# Helical miniprotein designs against a RovC-like DNA-binding domain

The site posed a problem of mixed chemistry: its helices presented methionine, leucine, valine and tyrosine side chains among acidic and basic ones, so a binder had to cover nonpolar surface while accommodating nearby charges. The target was a T6SS transcription factor RovC-like DNA-binding domain-containing protein from Alphaproteobacteria. All structures and binding outcomes here were computed, and none was measured.

Target sequence: MLGNENRMPKNIQDQPPDGLSLTEYDRAHMKLYLRLLDAASEGADWREVTAVLFGIDPQQDPKRARRMYEAHLARARWMTNNGYRQLVQSSQVQNKTD

Starting binder, 92 residues: NELLEFLKELLKYVFRLARRLLKLDEGSEDYIEIREIIKKKIRNIIEILKELGFTDEEIEEFFTSPLKAEGDDEAVREIIREFIEEILERLR

Structure prediction before any mutation:
């Protein structure tokens, strides 16, 4: 079962990358990003989102939880608006022989 | 293919937005905003698939294949189909 899931997103950092390049962290957390966008579109409470998706108690360290939420949500928006284009470049190399 | 896997996950997000759209009043600000998000995301997916060489038929299959897996909400399928048809016509 775990063999094809060795890259499961279980090392969620307080801060995702914030640069212009797509990183391995982004690739490993694409589903997390989309779940964050989903929750935000439904108006979910960020405290509930951090507890469920990040597995931290927002009442114990609310500044950390809030920063973590905001940073990942911002990265998720970047990924779906801009960053995904870097996957196109990788795919074009694969499809060049076609 | 990593790009296609991401696009499939992005499409699942779009389907969930469409389900929410069905619960909103058509004149509300939320309805208008969510409808535009869906339209933009579908257009982005179609443009990428065309850049990769997909035909219109293959693009339609890309969208319809996950709808079978999502338990086929007929109202959701109709909304998505309307956006696909509109966008493909504009890109011809």
């Amino acid at each position: 079962m775990l063999g094809n899931e060795n890259r499961m997103p279980k090392n969620i950092q307080d801060q995702p990358p914030d640069g212009l390049s797509l990183t391995e962290y982004d690739r490993a957390h694409m589903k997390l990003y989309l779940r964050l966008l989903d929750a935000a579109s439904e108006g979910a409470d960020w405290r509930e989102v951090t507890a469920v998706l990040f597995g931290i108690d927002p009442q114990q360290d609310p500044k950390r939880a809030r920063r973590m939420y905001e940073a990942h949500l911002a990265r998720a928006r970047w990924m779906t608006n801009n960053g995904y284009r870097q996957l196109v470049q990788s795919s074009q190399v694969q499809n060049k022989t076609d | 293919n990593e790009l296609l896997e991401f696009l499939k996950e992005l499409l699942k997000y779009v389907f969930r937005l469409a389900r929410r759209l069905l619960k909103l009043d058509e004149g509300s600000e939320d309805y208008i905003e969510i409808r535009e998000i869906i339209k933009k995301k579908i257009r982005n997916i179609i443009e990428i698939l065309k850049e990769l060489g997909f035909t219109d038929e293959e693009i339609e299959e890309f969208f319809t294949s996950p709808l079978k897996a999502e338990g086929d909400d007929e109202a959701v399928r109709e909304i998505i189909r309307e956006f696909i048809e509109e966008i493909l016509e504009r890109l011809r």

Binder helix 1 ran along the target from Arg27 to Glu42, also meeting Tyr84 and Leu87, while helix 2 faced the target's Thr80 to Val88. Each new design was made from the working design, the best so far, and compared with it.

## The binder's N-terminus and its neighbors

E2D shortened binder Glu2, which had lain against the target's Arg27, Met30 and Leu87 and formed a salt bridge with Arg27. The design ranked lower, and its placement on the target was uncertain. Aspartate kept the charge, so the missing methylene probably mattered for reach or packing.

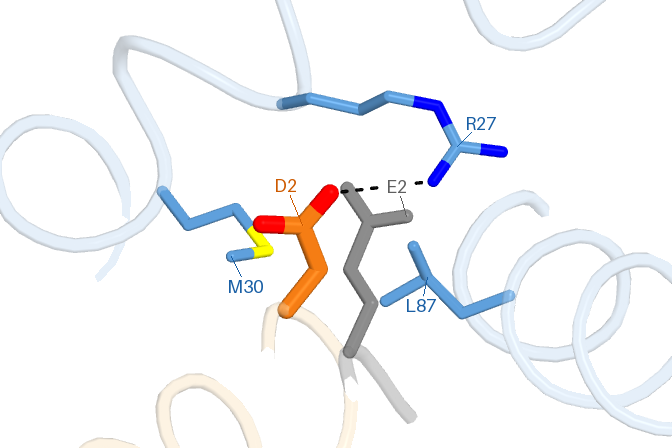
E2D beside target Arg27, Met30 and Leu87, with the old side chain gray, the new one orange and target residues blue. Throughout, dashed lines are the polar contacts of just the one model drawn; some don't hold up in repeat predictions, and the text doesn't count them.

N1S/L52V replaced binder Asn1, hydrogen-bonded to the target's Ser91, and Leu52, which grazed the same serine. This was a better predicted binder and became the working design. Ser1 made no persistent contact and Val52 only brushed target Val88, so the contacts explained little, and neither mutation could be credited alone.

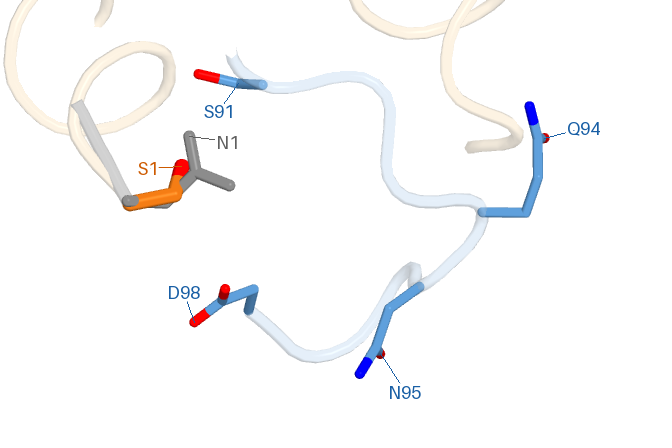
N1S near target Ser91, Gln94, Asn95 and Asp98.

## Along helix 1

E2A/R20L changed both ends of the helix, removing binder Glu2 from the target's Arg27, Met30 and Leu87, and binder Arg20 from target Glu42 and a hydrogen bond to the Ser41 backbone. The design ranked far lower, with no reliable binding mode. Both replacements were nonpolar, and this pair could not show which was responsible.

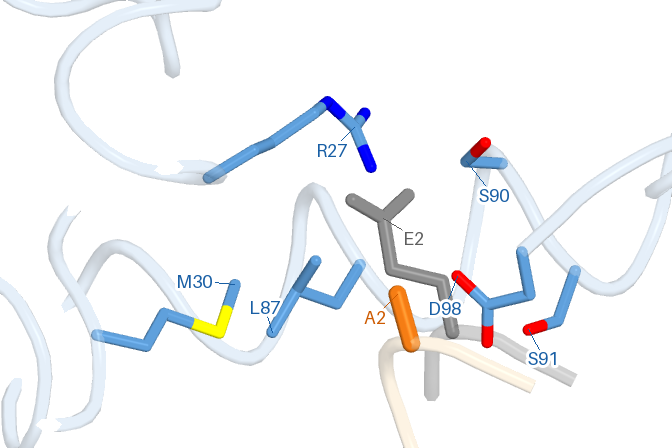
E2A with target Arg27, Met30, Leu87 and their neighbors.

F6Y/R20Q added a hydroxyl to binder Phe6, nestled among the target's Met30, Met79, Tyr84 and Leu87, and neutralized Arg20 beside target Ser41 and Glu42. A weaker binder was expected. Tyr6 kept those partners and added Leu34, while Gln20 hydrogen-bonded to Ser41 but left Glu42. The cost may have come from a hydroxyl in nonpolar surroundings, the lost charge, or both.

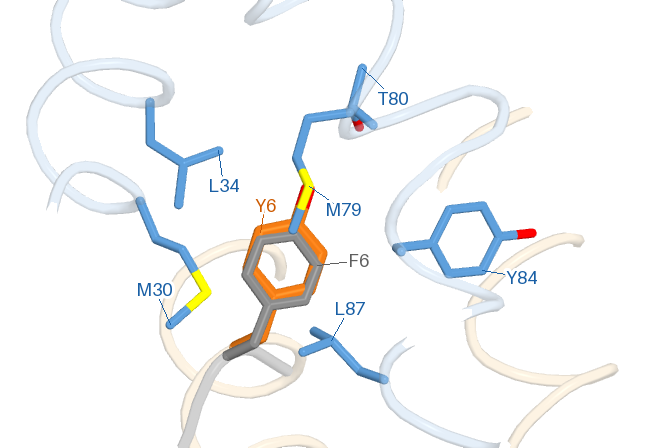
F6Y among target Met30, Leu34, Met79, Thr80, Tyr84 and Leu87.

Y13F/N44Y took the hydroxyl from binder Tyr13, which rested on the target's Leu37 and Asp38, and enlarged helix 2's Asn44, in light contact with target Tyr84. The result was a much poorer predicted binder that could not be placed with confidence. Crowding at position 44 was plausible, but could not be separated from the loss of the hydroxyl.

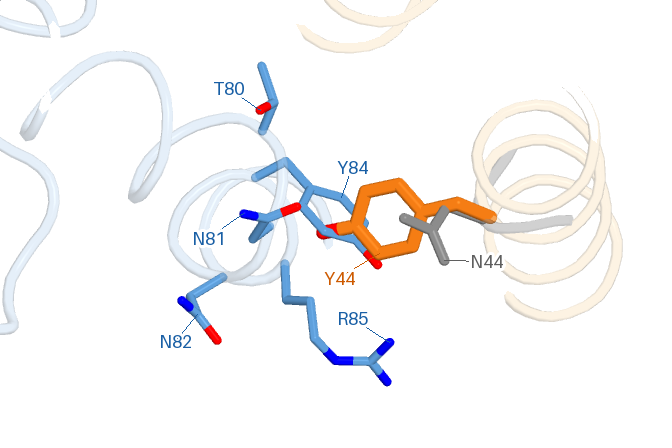
N44Y, laid onto the earlier design's pose, near target Thr80, Asn81, Tyr84 and Arg85.

E2A, now alone, trimmed the binder glutamate that met the target's Arg27, Met30 and Leu87. It ranked far lower and gave no dependable pose. This mutation could therefore account for the E2A/R20L result, and the aspartate and alanine designs together suggested that the position needed both length and charge.

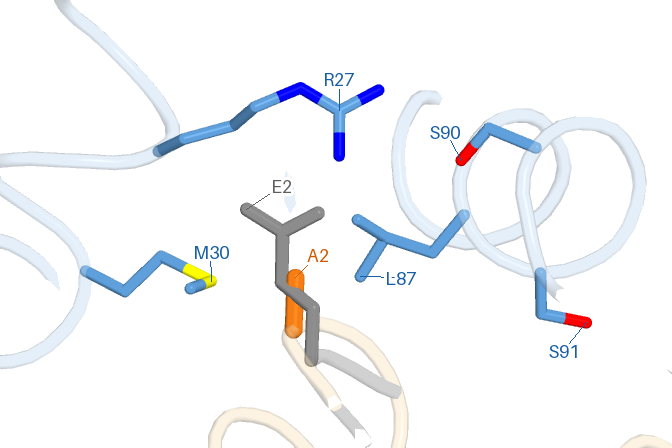
E2A near target Arg27, Met30, Leu87, Ser90 and Ser91.

L4P replaced binder Leu4, which only skimmed the target's Asp98. Predicted binding was much weaker, and the complex was poorly defined. Proline lacks a backbone NH and restricts the chain, so it may have distorted the helical turn carrying binder Glu2, Leu3 and Phe6.

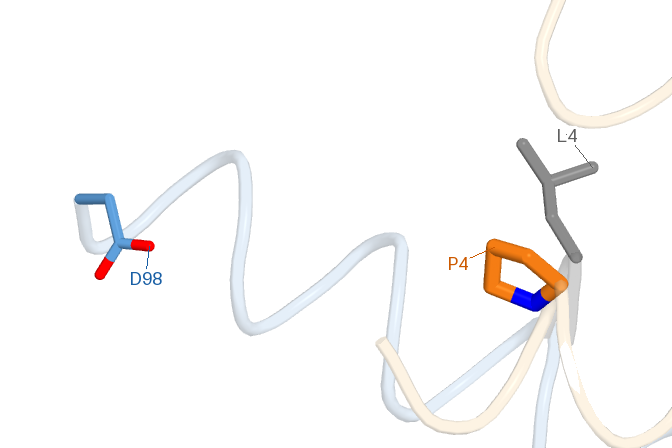
L4P beside target Asp98.

## The margins of the interface

D30K reversed the charge of binder Asp30, a helix 2 residue with no lasting target contact. The design ranked far higher and took over as the working design. Lys30 had no stable partner in this model either, but binder Arg20 gained a hydrogen bond to target Ser41, and binder Glu58 a salt bridge to target Lys96. The effect may have been electrostatic, with a positive charge better suited to the region around the target's Asp38 and Glu42.

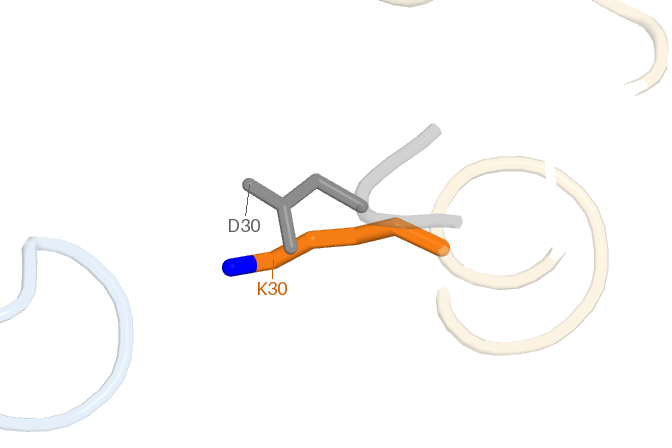
D30K, with no target residue close enough to be drawn.

S1M lengthened binder Ser1, which by then lightly touched the target's Asn95. This design was expected to be a much weaker binder. Met1 found no regular partner, and target Lys96 lost its contacts with binder Gly53, Phe54 and Glu58. A long nonpolar side chain perhaps displaced the target's C-terminal tail.

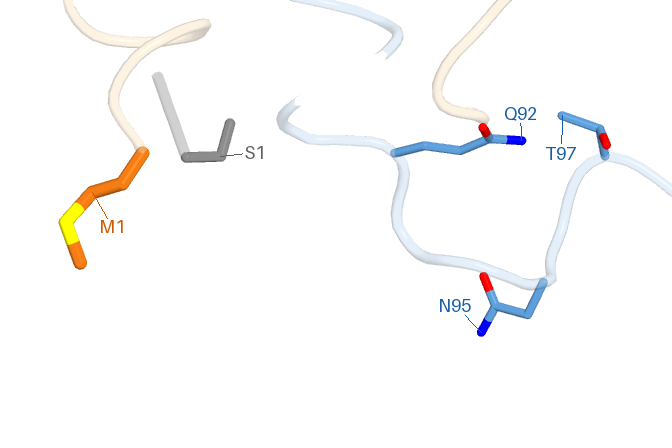
S1M near target Gln92, Asn95 and Thr97.

R20I removed binder Arg20's hydrogen bond to target Ser41 and its salt bridge with Glu42. The design ranked lower. Ile20 still leaned on Ser41 but could form neither polar interaction, suggesting that this acidic edge preferred a long, positively charged side chain.

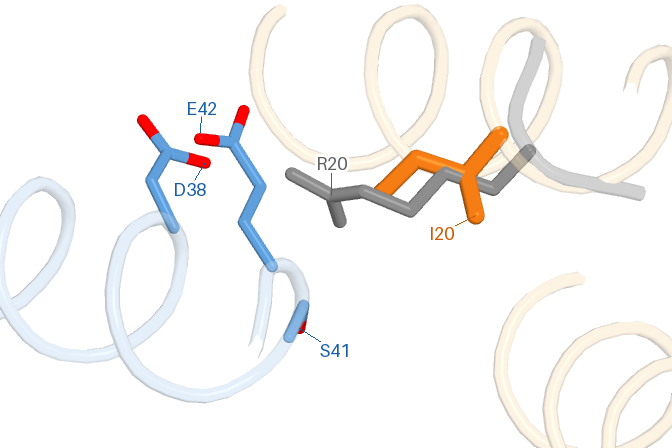
R20I facing target Asp38, Ser41 and Glu42.

## The nonpolar center and its surroundings

F6V shrank binder Phe6, then surrounded by the target's Met30, Leu34, Met79, Thr80, Tyr84 and Leu87. It was a far poorer predicted binder, with no trustworthy placement. Valine was probably too small to fill the space between the target helices, and its branched side chain also suits a helix less well.

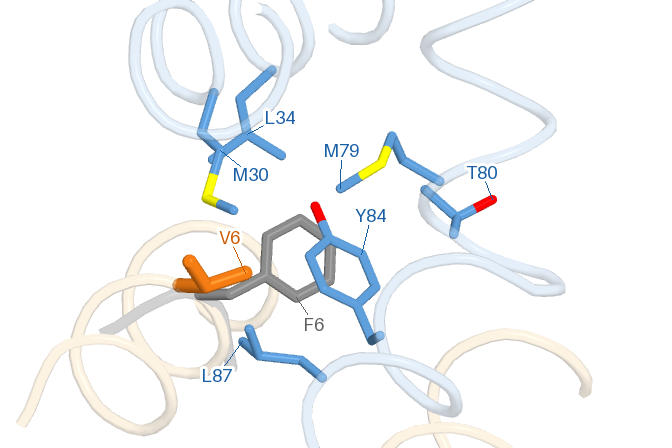
F6V amid target Met30, Leu34, Met79, Thr80, Tyr84 and Leu87.

K8V replaced binder Lys8, in marginal contact with the target's Asp98. The ranking fell. Val8 made no consistent contact, and binder Gly53, Phe54 and Glu58 again lost target Lys96. The lysine's charge may have helped attract the acidic end of the target's tail.

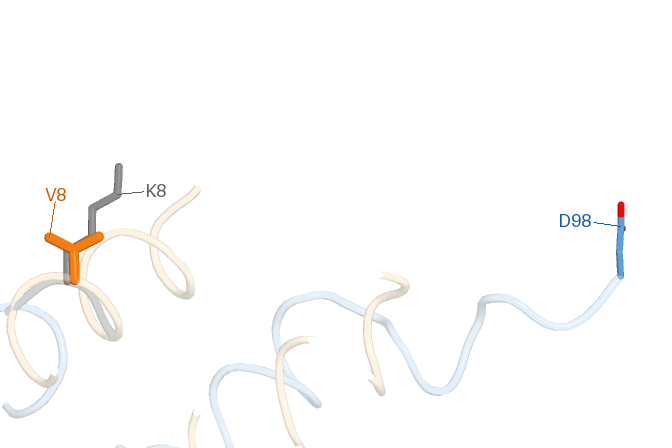
K8V near target Asp98.

I48A cut back binder Ile48, which had pressed against the target's Tyr84, Arg85 and Val88. Expected to be a stronger binder, this became the working design. Ala48 only brushed Tyr84 and Val88, and binder Glu47 lost its salt bridge to target Arg85. However, binder Glu51 now packed against target Val88 and made a backbone hydrogen bond to Gln92. The smaller residue may have let helix 2 settle differently against the target.

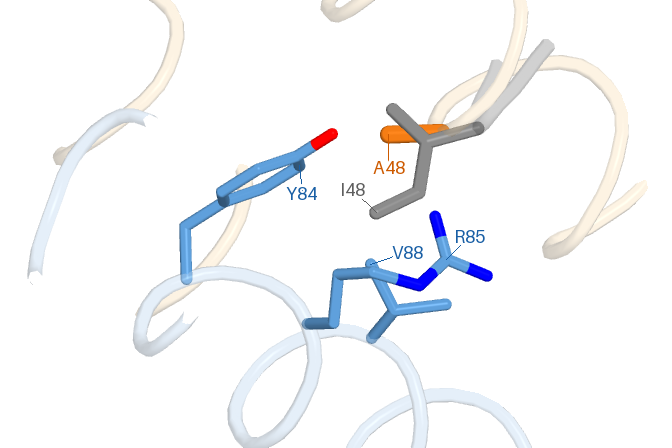
I48A opposite target Tyr84, Arg85 and Val88.

## Binder loops and helix 2

S1N/D72I restored asparagine in place of binder Ser1, now resting on the target's Asp98, and changed Asp72, a binder loop residue without a regular target partner. The ranking was essentially unchanged, so the working design stayed. Asn1 grazed target Ser91 and Ile72 made no sustained contact. Unless the mutations offset each other, either small polar residue served at position 1.

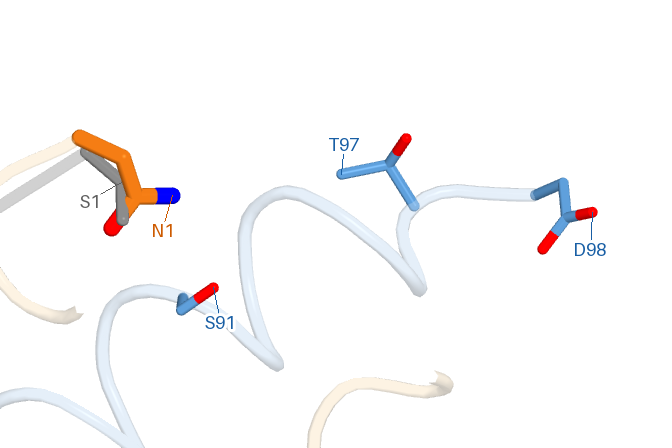
S1N near target Ser91, Thr97 and Asp98.

K41N shortened binder Lys41, which had hydrogen-bonded to the target's Thr80 and Asn81. It ranked about level and was not carried forward. Asn41 scarcely reached Thr80, but binder Asn44 gained hydrogen bonds to the target's Thr80 backbone and Tyr84, which may have compensated.

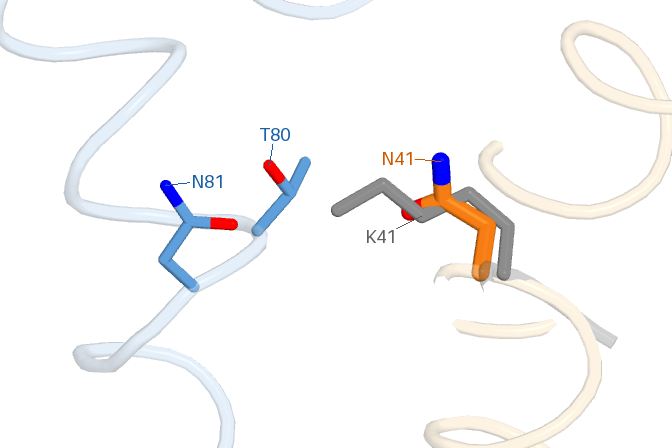
K41N beside target Thr80 and Asn81.

F6L/K30G replaced binder Phe6, packed against the target's Met30, Met79, Thr80, Tyr84 and Leu87, and Lys30, which in the working design hydrogen-bonded to the target's Ser41 backbone. The design ranked much lower. Leu6 no longer reached Met79 or Thr80, and Gly30 had no steady partner. Binder Arg20 gained a hydrogen bond to the Ser41 backbone but lost its salt bridges to target Asp38 and Glu42. Both reduced packing and the lost charge could have contributed.

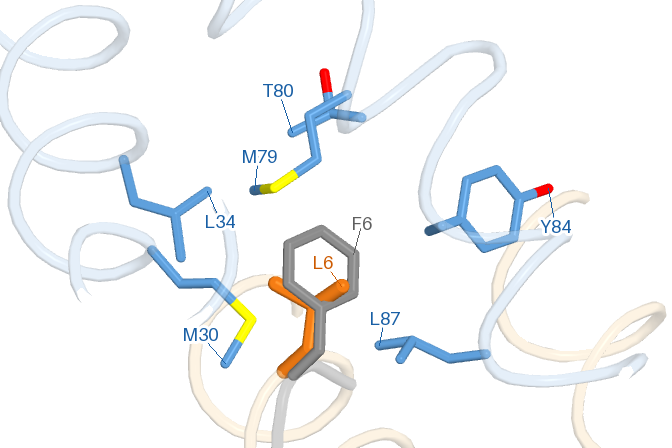
F6L among target Met30, Leu34, Met79, Thr80, Tyr84 and Leu87.

E9Q/V52N neutralized binder Glu9, which lay against target Lys31, and made a polar residue of Val52, loosely bordered by the target's Val88, Ser91, Gln92 and Lys96. The pair gave a poorer predicted binder. Gln9 still met Lys31, while Asn52 only skimmed Lys96, and binder Glu51 lost its contacts with target Val88 and Gln92. Weaker charge attraction or a shift in helix 2 could have been responsible.

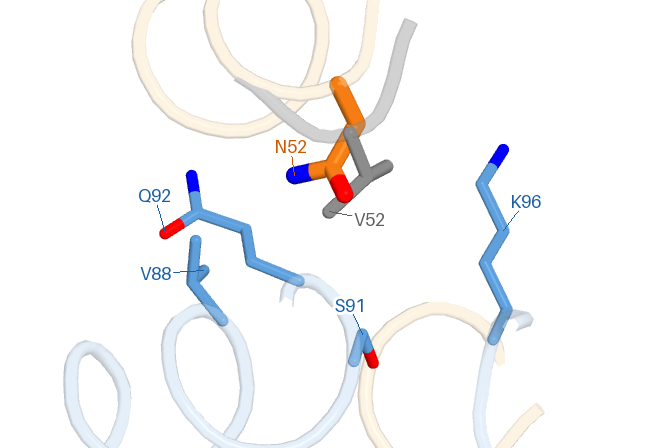
V52N near target Val88, Ser91, Gln92 and Lys96.

## What the target favored

The best design carried N1S/L52V, D30K and I48A. It ranked far higher than the start, and its interface was predicted with confidence.

Final binder: SELLEFLKELLKYVFRLARRLLKLDEGSEKYIEIREIIKKKIRNIIEALKEVGFTDEEIEEFFTSPLKAEGDDEAVREIIREFIEEILERLR

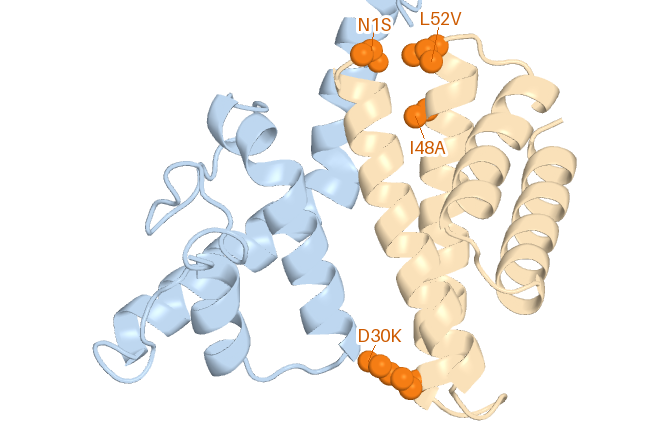
The final complex, with the target pale blue, the binder pale orange and side chains that differ from the start as orange spheres.

The predictions favored a nonpolar center flanked by matched charges. Phenylalanine at binder position 6 filled the space among the target's Met30, Met79, Tyr84 and Leu87. Glutamate at position 2 reached target Arg27, and arginine at 20 met target Asp38, Ser41 and Glu42, with lysine preferred over aspartate at binder position 30. Binder Leu3, Tyr13 and Arg16 also carried contacts, though none was varied alone.

On helix 2, the models preferred alanine to isoleucine at position 48, opposite target Tyr84 and Val88, and accepted lysine or asparagine at 41. They argued against shortening Glu2, shrinking Phe6, placing proline at 4, or putting nonpolar residues at 1, 8 or 20. Tyrosine at 44 and asparagine at 52 also warranted caution, although each was tested only alongside another mutation.